Designing a nanobody against a DUF1579 domain-containing protein

How does a binder grip a surface where greasy and charged side chains lie side by side? This site on a DUF1579 domain-containing protein from Actinomycetes, built mostly of strands, mixes leucine and tryptophan with acids and arginines. A partner must cover nonpolar patches while leaving each charge either water or a suitable companion.

The target sequence: MTENTHTDGRHDFDFFHGHWRTRNRKLADVLDRDCTTWVEFDSTLRCEPVLGGLGNVEPFSAPAMPPSGDPLEAMTLRLFDPRTGNWRIWWISARQPGLLDDNPMEGRFNGKHGEFFAVEIINGEEVRVKWDWDDLGPQGALWEQRFSYDDGVTWHLNWSSAHTRSD

The starting nanobody: DVQLQASGGGSVQAGGSLRLSCVASQNISSIEVVGWYRQVPGSQRERVALIFGDLISYAGSVEGRFTISRDNAKNSIYLQMNNLKPEDSAVYYCRALVIEEYWGQGTQVTVSS

Predicted structure:
């Protein structure tokens, strides 16, 4: 038997190190299952490796973040576990200060495409969350968030980020 | 609302070529992200090729064999597939990401050994 034959994925996010400008398109209220109103907004971010490459930290800044349109500072923390070959990813927001939730996204890349999953409770219902990453080389990347309300049978896009390198 | 009509699938022997086309219902010149995806039954839809602005990216399994292109004057997205393998058999879907995502209805590609 083999313990872990999966390719070491600790370099999966190396393409994303550095500074990025991001065009965002997001449903105004992702917690409202019936929301059909989309908002476009810009953000910037800086992704830097930590822990000798076993993680990265990504401060994020948006001058007009929905739903309120107020400025937002947030941070993404990504940690790689070489025992499983998976990443865990946390979003930490100044709109929820002092909180580190216990429900990170978990997943991995296969080649230039990454898939990450979590389960959330929204309005008393389980909702499956999916993130799709596309590594488009050194100058571009895409990230997309989808929800499923039927246990992963159908998926509904509610946020996309198109990243262009800015450094 | 963008509607996409995919075509060009069919049956071919291994080593052969096919060209997929996807025609959009509206002008796509302002659409920054377009692409082709594929799906076999029981599997997740996988990315085959994307165009983001001037950037093009391919899945590793098709790089060097497939070429994505767009013709904004014809509102069309193409996938040239050369040196086809049985593993390329799937339903192929074109996609446009505007504010929302829009998908074509799919076109079946079957590659015989």

All structures here are modeled, so every effect on binding is a prediction rather than a measurement. Residues are numbered sequentially along each chain, not by an antibody scheme. Each candidate edits the template, the best nanobody so far, whose binding loops are CDR1, CDR2 and CDR3.

1. What does tyrosine in place of Leu97 do in CDR3? Result: The candidate ranks far lower. Leucine only grazes target Glu144, Leu157 and Ser160, yet with tyrosine no reliable complex emerges. Light contact may not mean room for a ring.

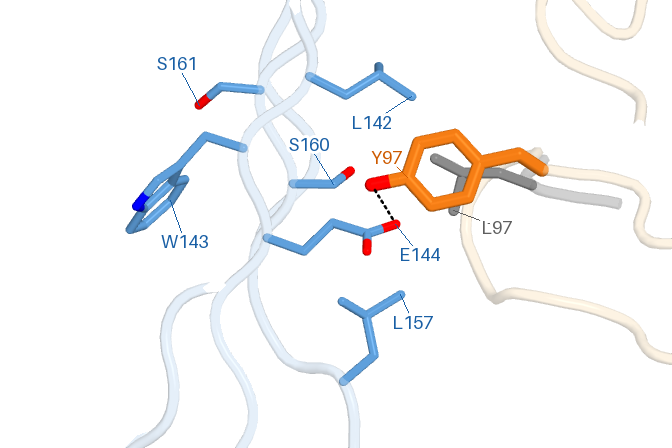
Tyrosine in place of Leu97 near target Glu144, Leu157 and Ser160, with the old side chain gray, the new one orange and target residues blue. Here and below, any dashes link polar atoms that lie close in one sampled model; the description keeps to bonds found in a majority of the models.

2. What if we combine leucine in place of Phe52 in CDR2 with tyrosine in place of Arg95 and threonine in place of Glu101 in CDR3? Result: Predicted affinity is far lower. In the template, Phe52 rests on target Leu136, Gly140, Ala162 and His163, while Arg95 and Glu101 form salt bridges to target Glu144 and Arg146, respectively. The candidate cannot be placed reliably, and no single edit can be blamed.

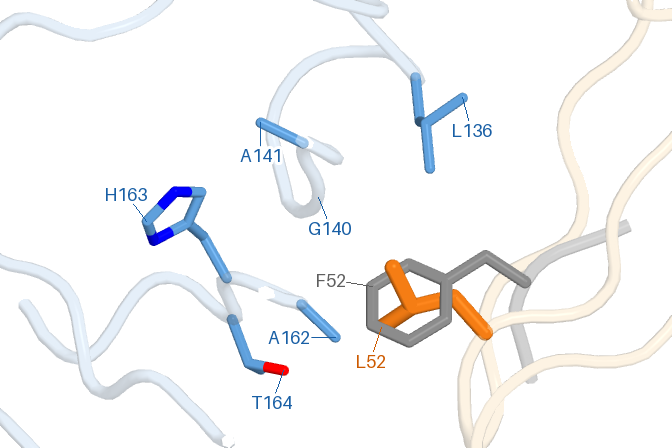
Leucine in place of Phe52, near target Leu136 and Ala162.

3. How about glutamine in place of Glu101 alone? Result: This is a much poorer predicted binder, with no dependable pose. Glutamate lies against target Leu157 and pairs with target Arg146. Since glutamine keeps the shape but drops the charge, that salt bridge probably outweighs repulsion from nearby target Glu144.

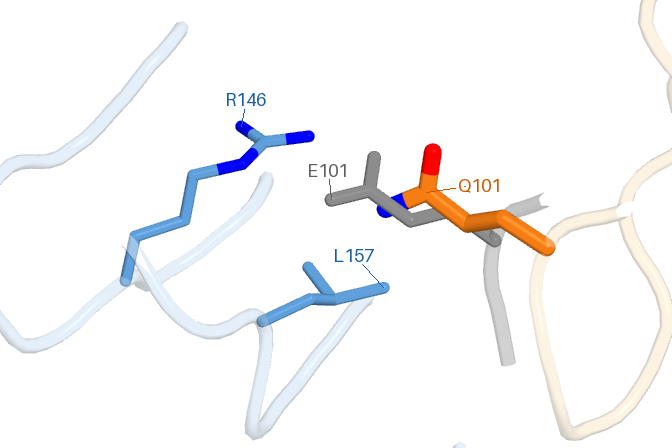
Glutamine in place of Glu101, near target Arg146 and Leu157.

4. What follows from tryptophan in place of Phe52? Result: It underperforms badly in silico. Phenylalanine's fit against target Leu136 and Ala162 gives way to an uncertain complex, suggesting that the double ring is too large.

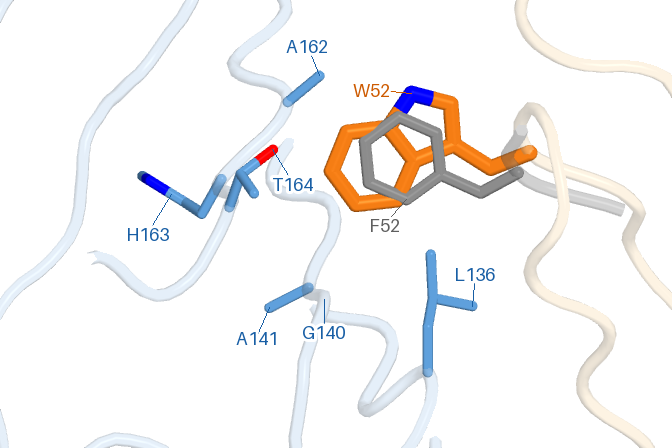
Tryptophan in place of Phe52, near target Leu136, Gly140 and Ala162.

5. What of tryptophan in place of Glu32 in CDR1, leucine in place of Phe52, and lysine in place of Ile99 in CDR3? Result: The ranking is about the same, and the template stays. Position 32 trades a salt bridge to target Arg23 for packing against target Arg23, Arg25, Ser160 and Ala162. Leu52 retains target Leu136 and Ala162, while Lys99 retains target Trp38 but loses Arg25 and Glu40. Gains and losses may cancel.

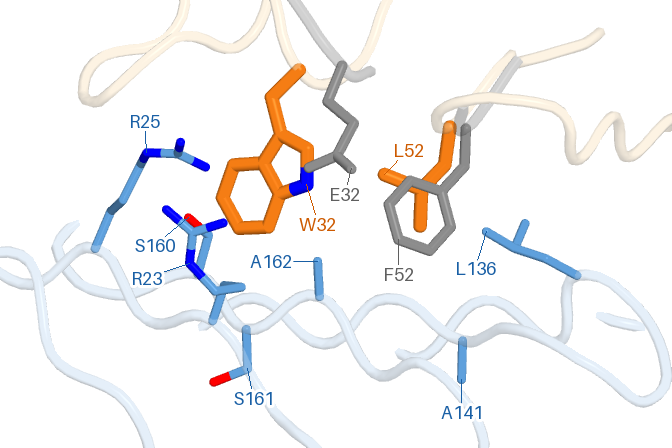
Leucine in place of Phe52 and tryptophan in place of Glu32, near target Arg23, Arg25 and Leu136.

6. And glycine in place of Phe52? Result: We expect a much weaker binder. No side chain remains to cover target Leu136 and Ala162, and no convincing pose appears. This position seems to need moderate nonpolar bulk.

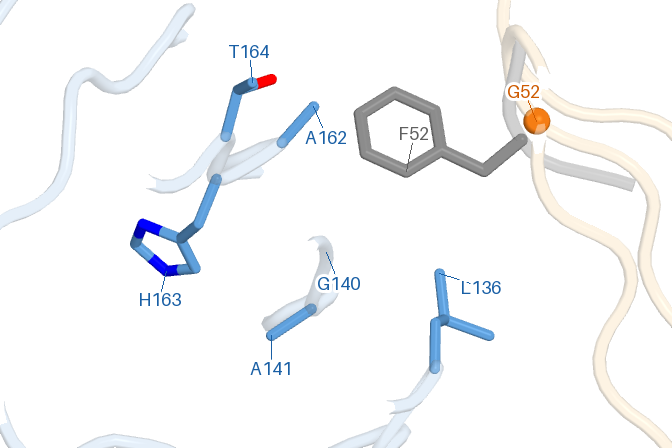
Glycine in place of Phe52, laid onto the template's pose near target Leu136 and Ala162.

7. How does aspartate in place of Ser57 fare in CDR2? Result: It ranks lower. Aspartate gains a salt bridge to target Lys112 but gives up serine's hydrogen bond to the backbone of target Asp135. Binder Leu50 also leaves target Asp134, and binder Glu100 loses its hydrogen bond to target Trp38. The new charge pair apparently does not repay these losses.

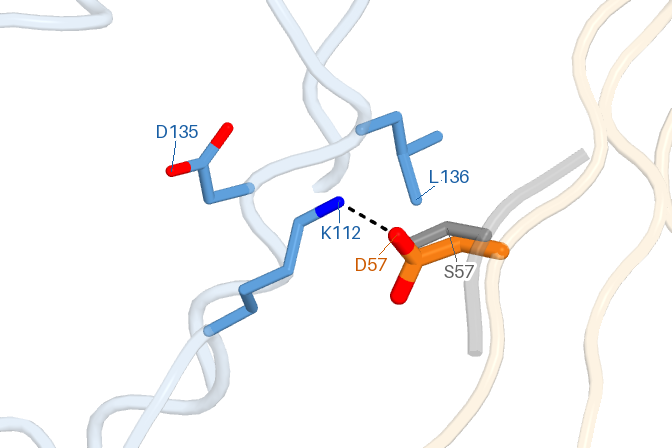
Aspartate in place of Ser57, near target Lys112 and Asp135.

8. What happens with tryptophan in place of Val33, glutamine in place of Leu55 and aspartate in place of Glu100, one in each loop? Result: Predicted affinity is much lower. The original residues meet target Leu142, Gln139 and Trp38, respectively. The candidate has no trustworthy pose, and the effects cannot be separated.

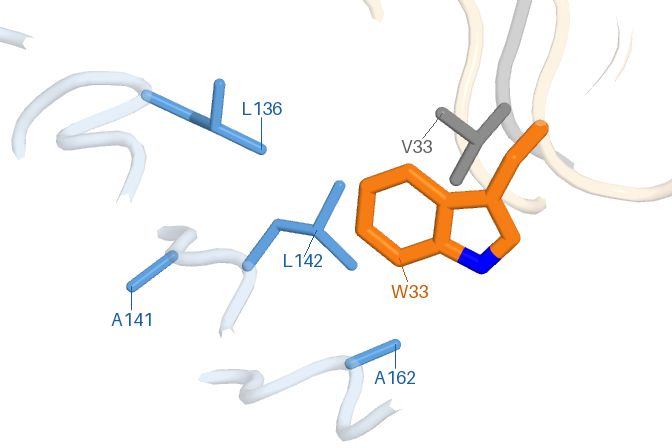
Tryptophan in place of Val33, near target Leu142.

9. Where does tyrosine in place of Leu55, in CDR2, leave us? Result: With a far poorer predicted binder. Leucine leans on Gln139 in a target loop, whereas the tyrosine candidate finds no reliable position. A rigid ring may fit this loop poorly.

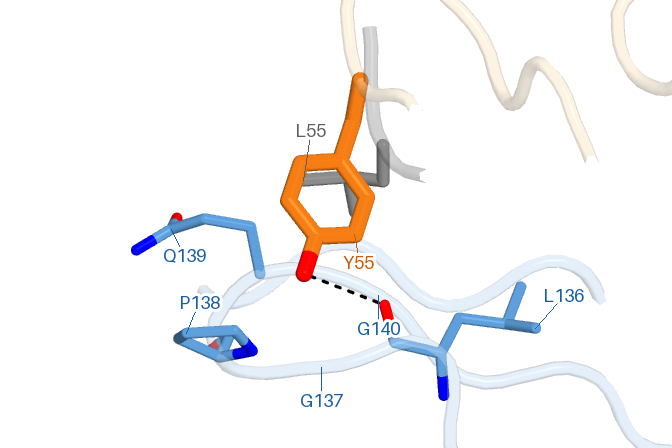
Tyrosine in place of Leu55, near target Leu136 and Gln139.

10. What about threonine in place of Ser57? Result: It ranks higher and becomes the template. Threonine keeps the hydrogen bond to the backbone of target Asp135 and the contact with target Leu136. Binder Leu55 replaces Leu50 against that leucine, and framework Arg47 gains a hydrogen bond to the backbone of target Lys112. The added methyl may settle the loop while preserving the hydroxyl.

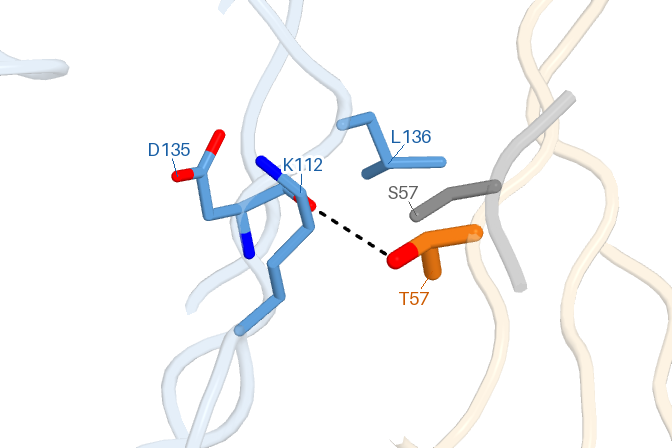
Threonine in place of Ser57, near target Lys112, Asp135 and Leu136.

11. How does CDR1 respond to tyrosine in place of Val33? Result: The candidate greatly underperforms in silico. Valine sits against target Leu142, and with tyrosine the complex becomes uncertain. Crowding is plausible, and would also fit the tryptophan in candidate 8.

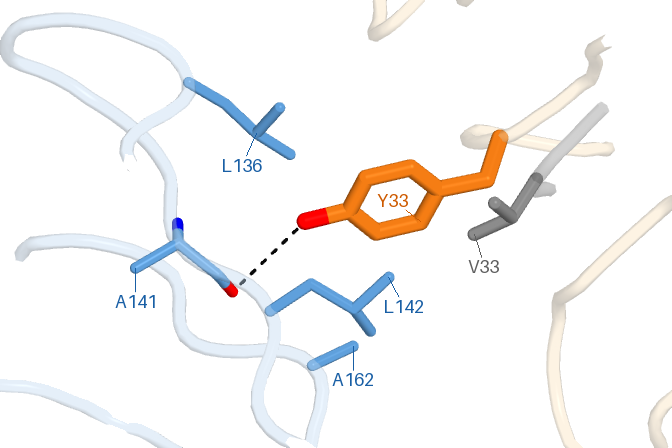
Tyrosine in place of Val33, near target Leu142 and Ala162.

12. What comes of arginine in place of Gly53 in CDR2? Result: Predicted affinity is higher, and the edit is carried forward. Glycine makes no lasting contact, whereas arginine hydrogen-bonds to target Thr164. Its length seems to bring an unused partner within reach.

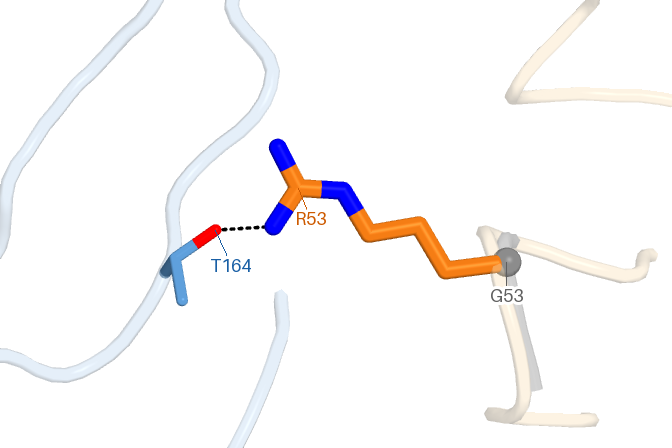
Arginine in place of Gly53, near target Thr164.

13. What does lysine in place of Ile99 do by itself? Result: Predicted affinity is essentially unchanged, so isoleucine stays. Both residues lie against target Arg25, Trp38 and Glu40, although binder Glu100 loses its hydrogen bond to that tryptophan. Lysine's hydrocarbon stem probably supplies similar packing.

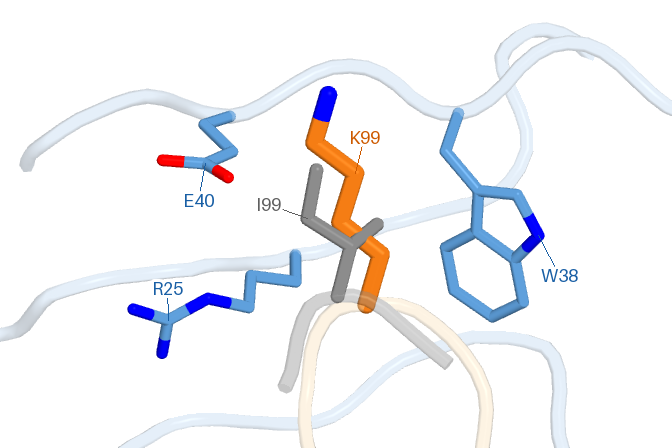
Lysine in place of Ile99, near target Arg25, Trp38 and Glu40.

14. How do isoleucine in place of Leu50, aspartate in place of Arg53 and proline in place of Leu55 act together in CDR2? Result: The candidate ranks far lower. Position 50 shifts from target Asp134 to Leu136, Asp53 loses the bond to target Thr164, and Pro55 leaves target Gln139 and merely brushes Leu136. New contacts from binder Arg47 to target His113 and Asp132 apparently cannot compensate, though each edit's share is unknown.

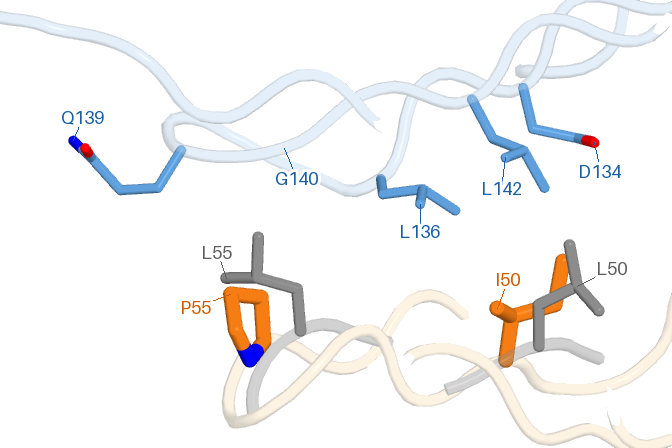
Isoleucine in place of Leu50 and proline in place of Leu55, near target Asp134, Leu136 and Gln139.

15. And serine in place of Leu55? Result: This is expected to be a much weaker binder. Serine hydrogen-bonds to the backbone of target Leu136 but surrenders leucine's packing there and on target Gln139. Binder Arg47 and Phe52 also lose touch with target Lys112 and Leu142, respectively. Well-fitted nonpolar contact seems worth more here than a hydrogen bond.

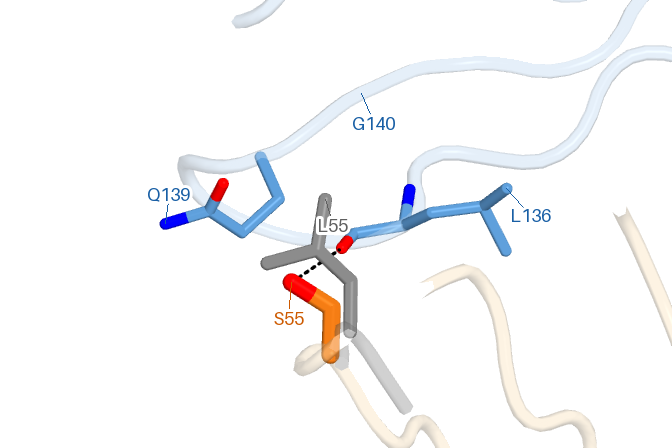
Serine in place of Leu55, near target Leu136 and Gln139.

16. What is the effect of alanine in place of Leu50? Result: Predicted affinity is far lower. Leucine touches target Asp134, while alanine holds no steady contact. Binder Arg47, Phe52 and Leu55 also lose contacts, so Leu50 may brace its neighbors.

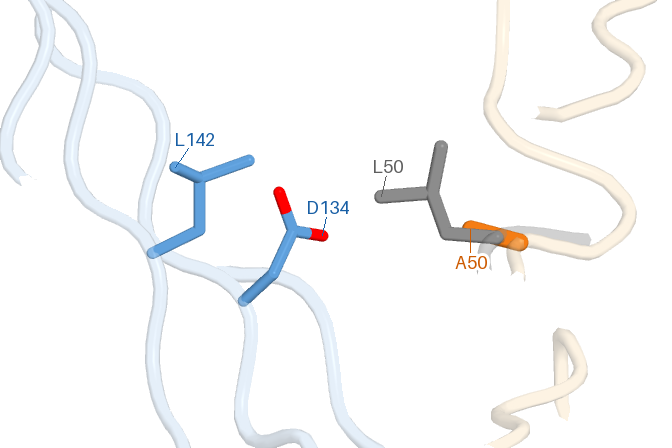
Alanine in place of Leu50, near target Asp134 and Leu142.

17. What if we take leucine in place of Phe52, lysine in place of Ile56 in CDR2, and leucine in place of Ile99? Result: This is a better predicted binder and the new template. Leu52 keeps target Leu136 and Gly140, exchanging Leu142 and Ala162 for Ala141. Binder Leu50 moves from target Asp134 onto Leu136 and Leu142, and binder Arg53 adds a hydrogen bond to the backbone of target His163. Positions 56 and 99 keep their contacts, while binder Val98 and Glu100 lose hydrogen bonds. Repacking of CDR2 may explain the gain, but no edit earns sole credit.

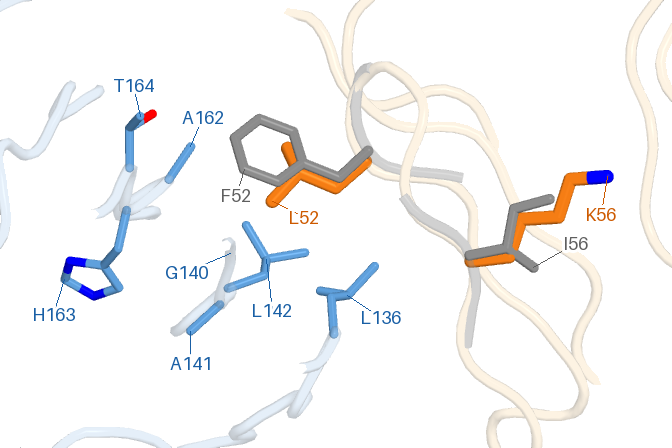
Leucine in place of Phe52 and lysine in place of Ile56, near target Leu136, Gly140 and Ala141.

18. How does threonine in place of Lys56 compare? Result: It ranks about level, and lysine stays. Either residue only skims target Leu136, which may explain the indifference, although binder Leu50 trades target Leu142 for Asp134.

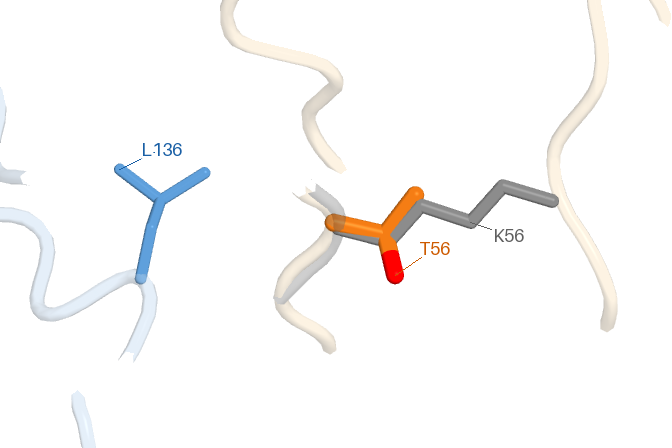
Threonine in place of Lys56, near target Leu136.

The best design is candidate 17, a far better predicted binder than the start, with a confidently modeled interface. It carries the new residues Leu52, Arg53, Lys56, Thr57 and Leu99: DVQLQASGGGSVQAGGSLRLSCVASQNISSIEVVGWYRQVPGSQRERVALILRDLKTYAGSVEGRFTISRDNAKNSIYLQMNNLKPEDSAVYYCRALVLEEYWGQGTQVTVSS

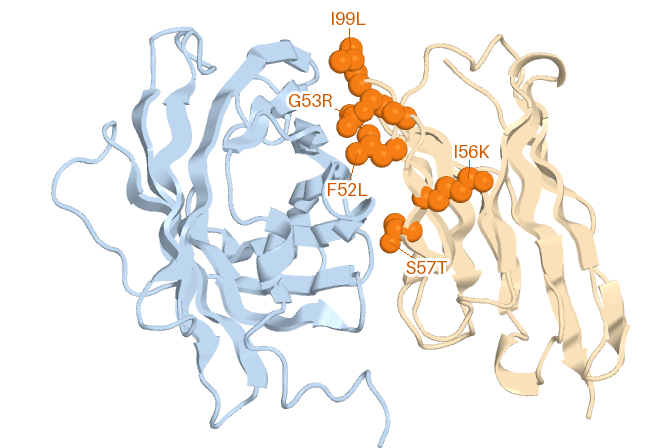
The final complex, with the target pale blue, the binder pale orange and side chains that differ from the start as orange spheres.

So what does this target want? The predictions favor medium-sized nonpolar side chains around target Leu136 and Leu142: leucines at binder positions 50, 52, 55 and 97, and valine at 33. Around that patch, they favor threonine at 57 to bond with the target backbone and arginine at 53 to reach target Thr164. The best design also keeps salt bridges from binder Arg47, Arg95 and Glu101 to target Asp134, Glu144 and Arg146, though only Glu101 is tested alone. Binder positions 56 and 99 appear more forgiving. The predictions argue against large rings at 33, 55 and 97, tryptophan at 52, very small residues at 50, 52 and 55, aspartate at 57, and removing the charge at 101.